# Substitutions at the interface of a minibinder and a DUF559 protein

The target is a DUF559 domain-containing protein from Pseudomonadota.

Target sequence: MPRAKKTALTQARSMRRVPTDAERKLWSLLRRRQIRGWYFRRQHPIPPYIADFACIEAKLVVEVDGGQHAESSYDAVRDRQMRHAGWRVMRFWNTDVLGNPEGVARMIWEALGPLPDPPPPSAGERDWGDAS

Starting minibinder sequence: SVLETIRTIAEAYPGESREIRRAIRRGASVERLLDMLEPLYEELEEDLDQVEHLRRRARAEQQ

Computed backbone of the complex, before any changes:
Amino acid sequence: MPRAKKTALTQARSMRRVPTDAERKLWSLLRRRQIRGWYFRRQHPIPPYIADFACIEAKLVVEVDGGQHAESSYDAVRDRQMRHAGWRVMRFWNTDVLGNPEGVARMIWEALGPLPDPPPPSAGERDWGDAS
Amino acid sequence: SVLETIRTIAEAYPGESREIRRAIRRGASVERLLDMLEPLYEELEEDLDQVEHLRRRARAEQQ
């Protein structure tokens, strides 16, 4: 039986690329439930797109942008379609992620709020809300 | 909820999640759905830590 179409997984694997420095930096802040216990994934399929980072339980996408086309129509269409599918979309500049990673993490922390029924604390969890 | 999270995961893998989506329609328990998700993630070479996370969340929801 012929397989004429790619599945979402196959498309995600074929479209994955080496992460940029900014993507690696942001992942270091998101992984291991460090932000209020929320679980993030890298390169999560939201067909036809692949989100840089997604917290599925909160329906939050976090994207890192190279800055050259920040106001481009491609990004606007992408964000609108993800929002139409029920996702909140946060977009950060590479320079902000690299130059102000704690500010980026705090914004994500504020956007998520606490888990509705938090598990016991895991290793690496940090409280970004103590800004004062 | 954990059930809504499983549904969202299934939407990300529509070709591979057919049996999970069928079980959701038939009213399968969250525990059964997670049991089905685990081998799917293993076949996809995905990080199984998310399944364990969801099992913990599901136990908390039963309280």

All structures here are predicted, and each binding outcome is computed from them rather than measured.

## The loop between helices 3 and 4 and its neighbours

The first step is the binder substitution L44R, which in silico should greatly raise affinity for the target. The starting design has no reliable placement, whereas the variant docks with R44, a loop residue, hydrogen bonded to the backbone of target R42. Leucine's side chain cannot donate such a bond, which may be why arginine helps despite lying near the positive charges of target R41 and R42. This variant becomes the current lead.

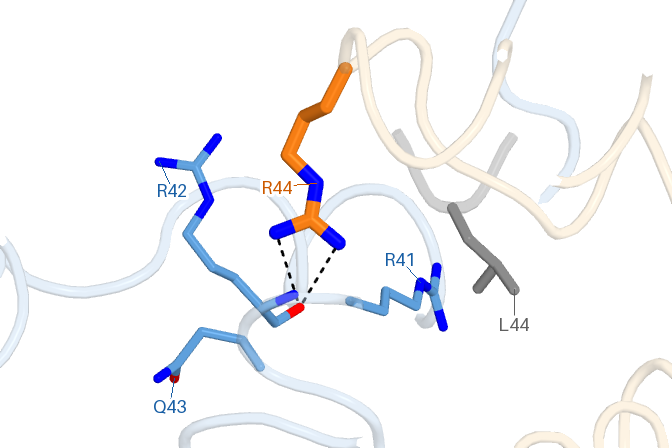
L44R beside target R41, R42 and Q43, with the old side chain in gray, the new one in orange and target residues in blue. Throughout, dashed lines are the polar contacts of just the one model drawn; the description keeps to bonds found in a majority of the models.

The next step, Y13A/D47I, is likely a large setback. In the current lead, binder Y13 rests against target R13 and P45 and hydrogen bonds to target R41, while D47 in binder helix 4 forms a salt bridge with that same arginine. The variant cannot be placed with confidence. Removing two polar partners of target R41 is a plausible cause, although the two substitutions cannot be weighed separately.

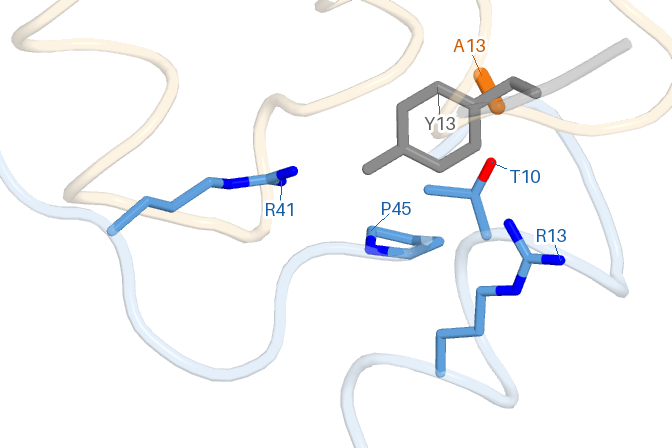
Y13A with target T10, R13, R41 and P45.

Given T5I/Y41L/E42I, the variant is expected to fall short of the current lead in binding the target. In helix 1, binder I5 lies against target E57 as the threonine does. At binder position 41 in helix 3, packing against target R41 gives way to a backbone hydrogen bond, and loop position 42 loses its salt bridge to target R16. The binder also moves, bringing its L54 onto target E57 but parting its E45 from target R31. The lost charge pairs may outweigh the gains.

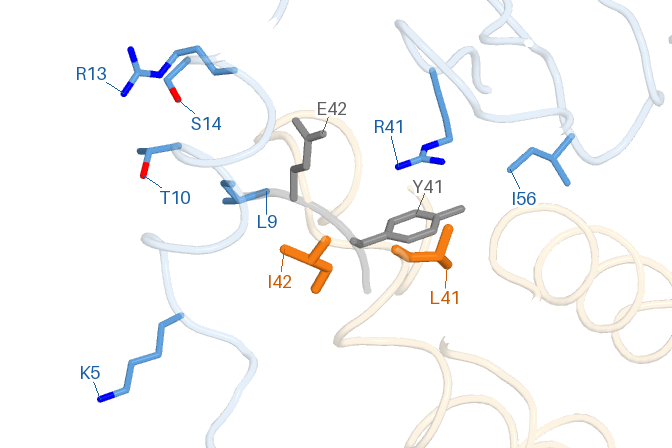
E42I and Y41L among target L9, R13, R41 and I56.

## Helix 4 and the region joining helices 1 and 2

The predicted affinity of the E16Q/D47S/R57Y variant, set against the current lead, comes out far behind. Before the change, E16 in binder helix 2 touches target L9, and binder D47 and R57 form salt bridges with target R41 and E57, respectively. Afterwards no dependable pose emerges. Neither serine nor tyrosine can sustain a salt bridge, so helix 4 may lose its anchors, though E16Q could also contribute.

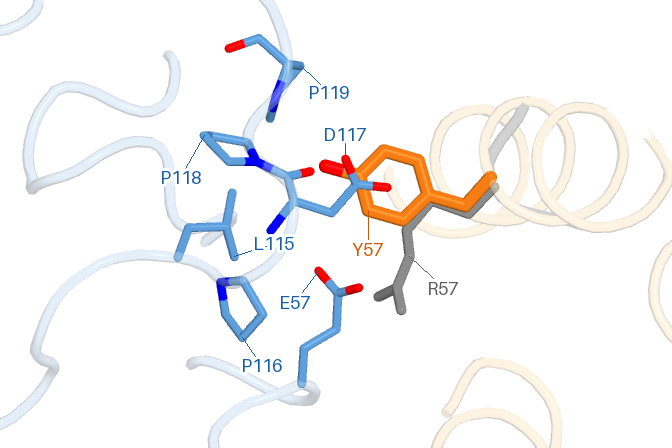
R57Y near target E57 and the target segment from L115 to P119.

Applied to the current lead, Q50E disfavors binding in the model. Binder Q50, in helix 4, only grazes target Y39, I56 and E57, whereas the glutamate settles against target Y39 and pairs with target R41. That looks locally attractive, but the whole binder shifts. Its T5 and Y13 gain packing, while its P14, Y41 and E42 lose interactions with target P47, R41 and R16, respectively. The exchange appears unprofitable in this background.

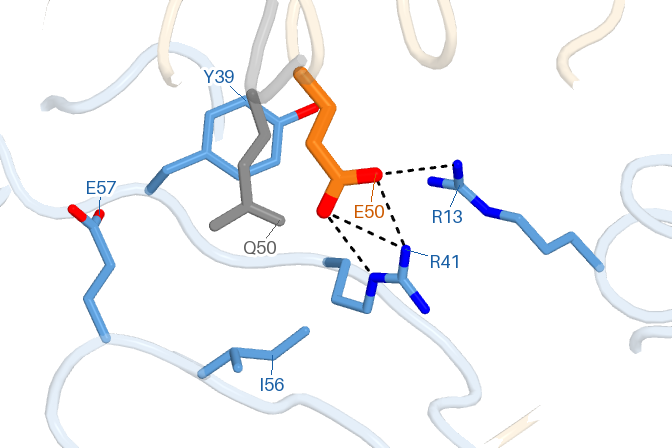
Q50E with target Y39, R41, I56 and E57.

If P14D/E45K is introduced, the computed verdict for binding is severe impairment. In the current lead, binder loop residue P14 sits against target P47, and binder E45 forms a salt bridge with target R31. The variant has no trustworthy placement. Aspartate replaces a rigid, nonpolar ring with a charge, and lysine turns attraction to an arginine into potential repulsion, so either could be responsible.

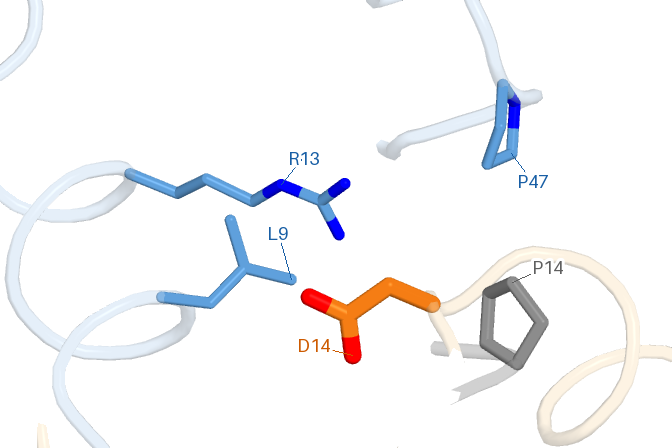
P14D with target L9, R13 and P47.

In silico, D49L should sharply lower affinity for the target. Binder D49 lies against target Y39 from helix 4, and with leucine there the complex is no longer confidently modelled. Leucine might seem a natural neighbour for an aromatic ring, so this contact does not explain the result. The aspartate's charge may matter near so many target arginines.

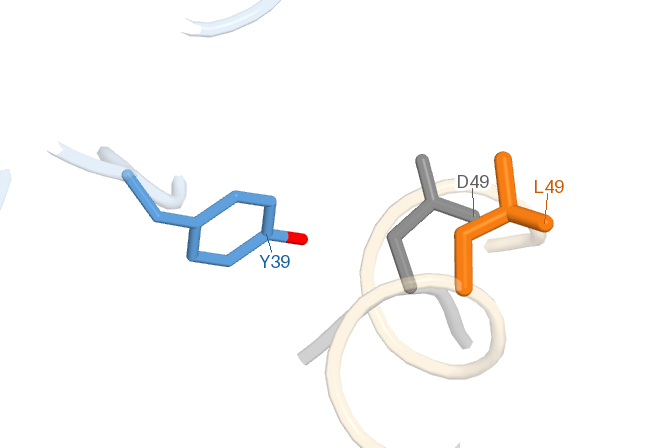
D49L beside target Y39.

E16N is likely a major setback. The glutamate in binder helix 2 contacts target L9, while the asparagine variant finds no convincing pose. Asparagine is both shorter and uncharged, so reach or charge may be needed, and its weaker preference for helices could also play a part. The sensitivity of this position is a reason not to blame the E16Q/D47S/R57Y result on its salt bridges alone.

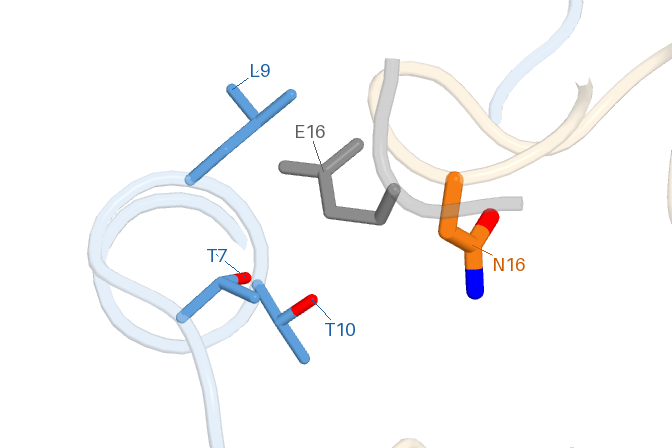
E16N with target T7, L9 and T10.

Given Y41F/E52R/H53Y, the variant is expected to bind far less well than the current lead. Binder H53 lies against target Y39 and E57 and hydrogen bonds to the latter, but the larger tyrosine meets target R33 and P119 instead. Binder F41 keeps only a trace of the contact with target R41, and position 52 has no lasting partner in either form. The shifted binder gains hydrogen bonds through its D47 and Q50 but loses both the R44 hydrogen bond and the E46 salt bridge to target R42, which suggests that helix 4 is drawn out of a better position.

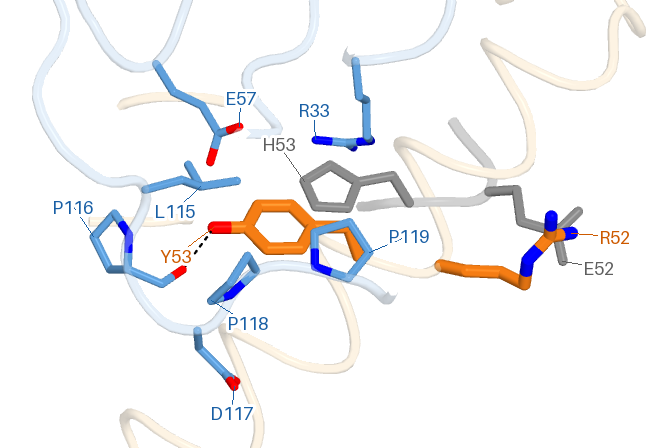
H53Y and E52R with target R33, E57 and P119.

Set against the current lead, the modelled affinity of the L40M/Q50Y/H53Y variant comes out well behind. Binder L40 has no stable target contact to lose and Q50 only marginal ones, but the H53 hydrogen bond to target E57 is again at stake. No reliable pose remains. Two tyrosines about a helical turn apart may crowd the surface around target Y39. H53Y is common to this step and the previous one, though neither isolates it.

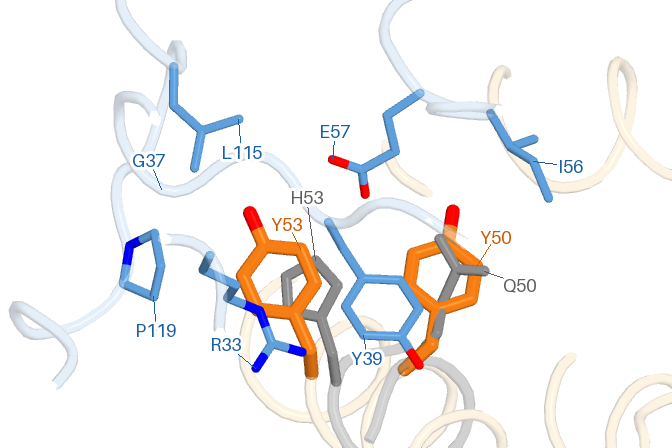
H53Y and Q50Y among target R33, Y39, I56 and E57.

## Helix 4 against target Y39, R41 and R42

Applied to the current lead, G15E/Q50E is predicted to favor binding. Where glutamine makes only glancing contact, binder E50 lies against target Y39, forms a backbone hydrogen bond to it and pairs with target R41. In the shifted pose, binder Y41 and D47 gain hydrogen bonds to target R41 and Y39, respectively, although binder P14 and E42 again lose their partners. Since Q50E alone is unfavorable on the same lead, the difference lies with G15E. This loop glutamate has no persistent target contact, so its effect is presumably indirect, through loop shape or overall charge. Both substitutions join L44R in the current lead.

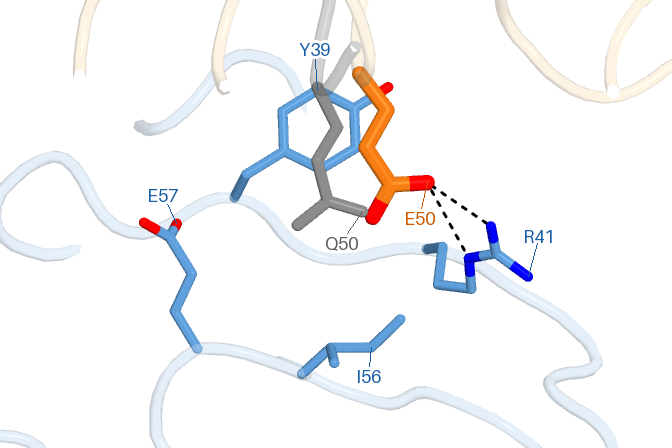
Q50E, as part of G15E/Q50E, with target Y39, R41, I56 and E57.

If E46D is introduced, the expected verdict for binding is impairment. Binder E46 forms a salt bridge with target R41 in the current lead. The shorter aspartate pairs with target R31 and R42 instead and makes a backbone hydrogen bond to target Y39. As the binder moves, its E16 and L40 gain contacts near the target's N terminus, while its D47 loses the bond to target Y39 and its L54 leaves target E57. With so much gained as well as lost, the contacts offer no clear explanation.

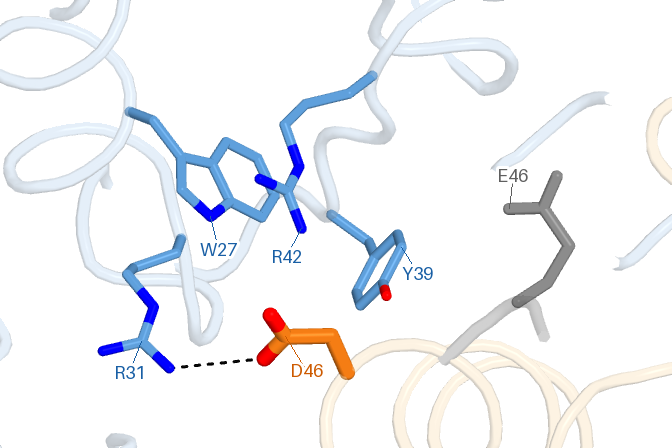
E46D with target W27, R31, Y39 and R42.

In silico, E11Y/E42I/E50M should raise affinity for the target. Binder M50 gives up the salt bridge to target R41 and lies across target Y39 and E57, a placement that may suit its flexible, nonpolar chain. Binder Y11 and I42 brush target P47 and R13, respectively, replacing glutamates that have no regular partner. The pose adjusts so that binder P14 returns to target P47 and binder Y41 again packs against target R41, now hydrogen bonding through its backbone, while binder T5 loses its packing. No single substitution can take the credit, and all three are carried into the current lead.

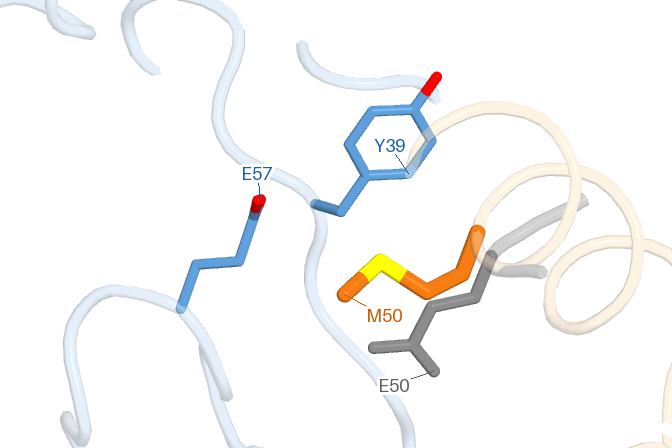
E50M with target Y39 and E57.

## Helices 3 and 4 and their connecting loop

R44A is likely a substantial setback. In the current lead, binder R44 lies along target R42 and hydrogen bonds to its backbone, whereas alanine makes no sustained contact. The binder slips, gaining some contacts elsewhere but losing those of its P14 with target P47 and its Y41 with target I56. Together with the first step, this suggests that arginine's reach and hydrogen bonding more than repay any repulsion from target R16 and R42.

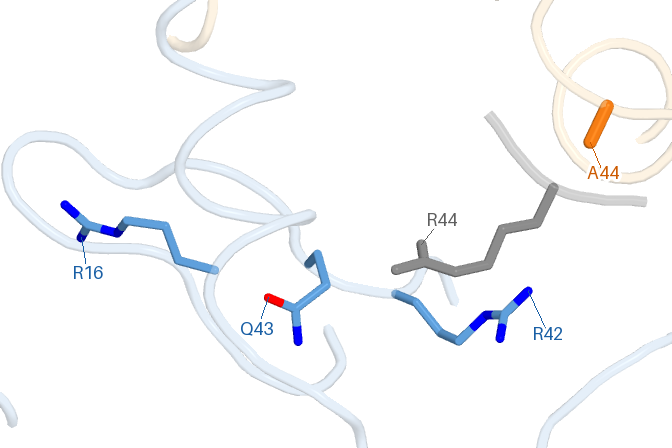
R44A with target R16, R42 and Q43.

Given I42E/D47W, the variant is expected to fall far short of the current lead. Binder I42 has only a light contact with target R13, but binder D47 holds a salt bridge with target R41, and the variant cannot be docked reliably. Earlier leads accommodate glutamate at position 42, so suspicion falls mainly on the bulky, uncharged tryptophan, although it is not tested alone.

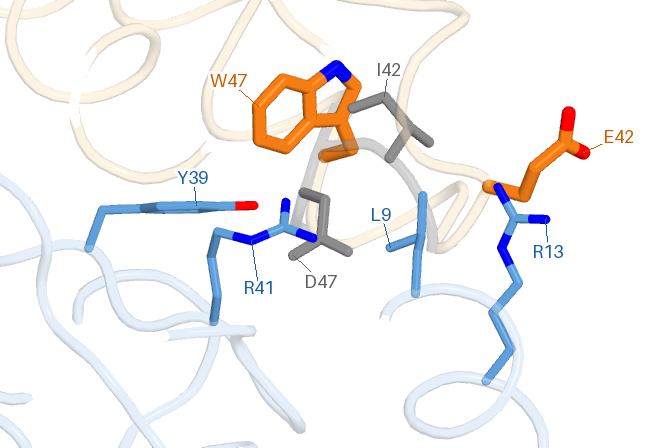
D47W and I42E with target L9, R13, Y39 and R41.

The computed affinity of the P39T/E43N/R44Q variant trails that of the current lead by a wide margin. Binder E43 lies against target R16 and forms a salt bridge with it, and binder R44 engages target R42, but neither amide replacement keeps a stable contact. Position 39 in helix 3 has none before or after. The pose shifts, and binder P14 and Y41 lose packing against target P47 and R41. Glutamine can donate hydrogen bonds, so the result hints that length or charge also matters at position 44, with the caveat that the other substitutions may share the blame.

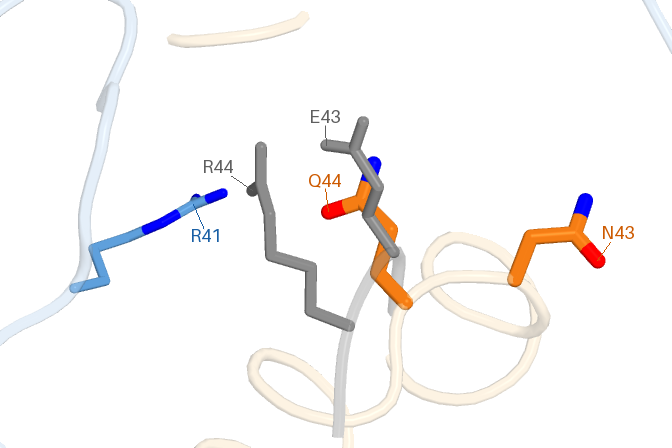
R44Q and E43N with target R41.

Applied to the current lead, L40Y/D49G/R57Q strongly disfavors predicted binding. Binder L40 and D49 only skim target L9 and Y39, respectively, while binder R57 forms a salt bridge with target E57. The variant yields no credible pose. Glutamine removes the charge pair, glycine may loosen helix 4 and tyrosine adds bulk to helix 3, and any of these could contribute.

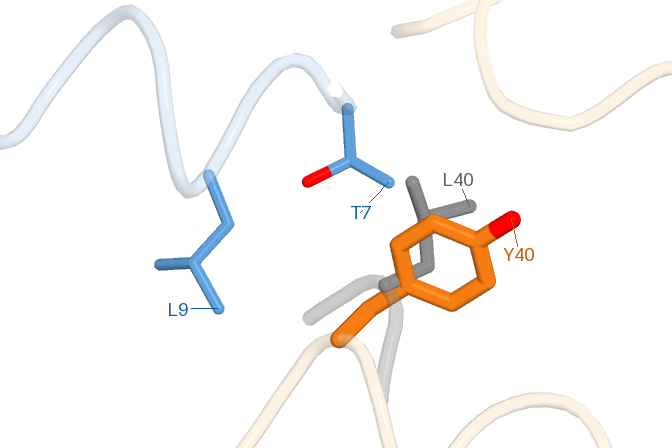
L40Y with target T7 and L9.

## The interface as a whole

The best design of the series is the lead produced by E11Y/E42I/E50M. It differs from the start by E11Y/G15E/E42I/L44R/Q50M, has a confidently modelled interface and is predicted to bind far better.

Final minibinder sequence: SVLETIRTIAYAYPEESREIRRAIRRGASVERLLDMLEPLYIEREEDLDMVEHLRRRARAEQQ

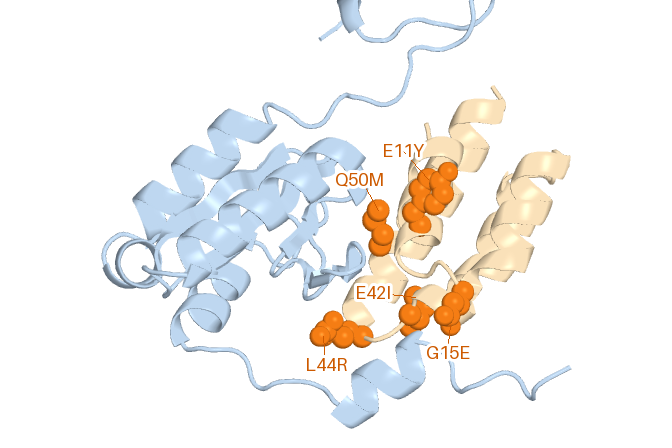
The whole final complex, with the target in pale blue, the binder in pale orange and the side chains that differ from the start as orange spheres.

The predictions favor a binder that meets the target's arginines with acidic side chains, placing E43 at target R16, E46 at target R42 and D47 at target R41. Among these acids they favor an arginine at binder position 44 that reaches the backbone of target R42, the best supported preference in the series. Further along helix 4, binder M50 and H53 cover target Y39 and E57, with H53 hydrogen bonding to that glutamate and binder R57 pairing with its charge.

Packing supplies much of the rest. Binder T8, I9 and Y41 gather on target I56, binder A12 and Y13 on target P45, and binder P14 on target P47, and both tyrosines also hydrogen bond to target R41. Binder E16 bonds to the backbone of target A8, and a glutamate at position 15 appears to help without direct contact, at least alongside E50.

Single substitutions argue against leucine or alanine at binder position 44, asparagine at 16, aspartate at 46 and leucine at 49. Combined substitutions argue, less certainly, against removing the charges at 43, 47 and 57, reversing the one at 45, replacing Y13 or P14, or placing tyrosine at 53. The predictions do not reliably reward an extra salt bridge, so each new contact is best weighed against what the rest of the interface gives up.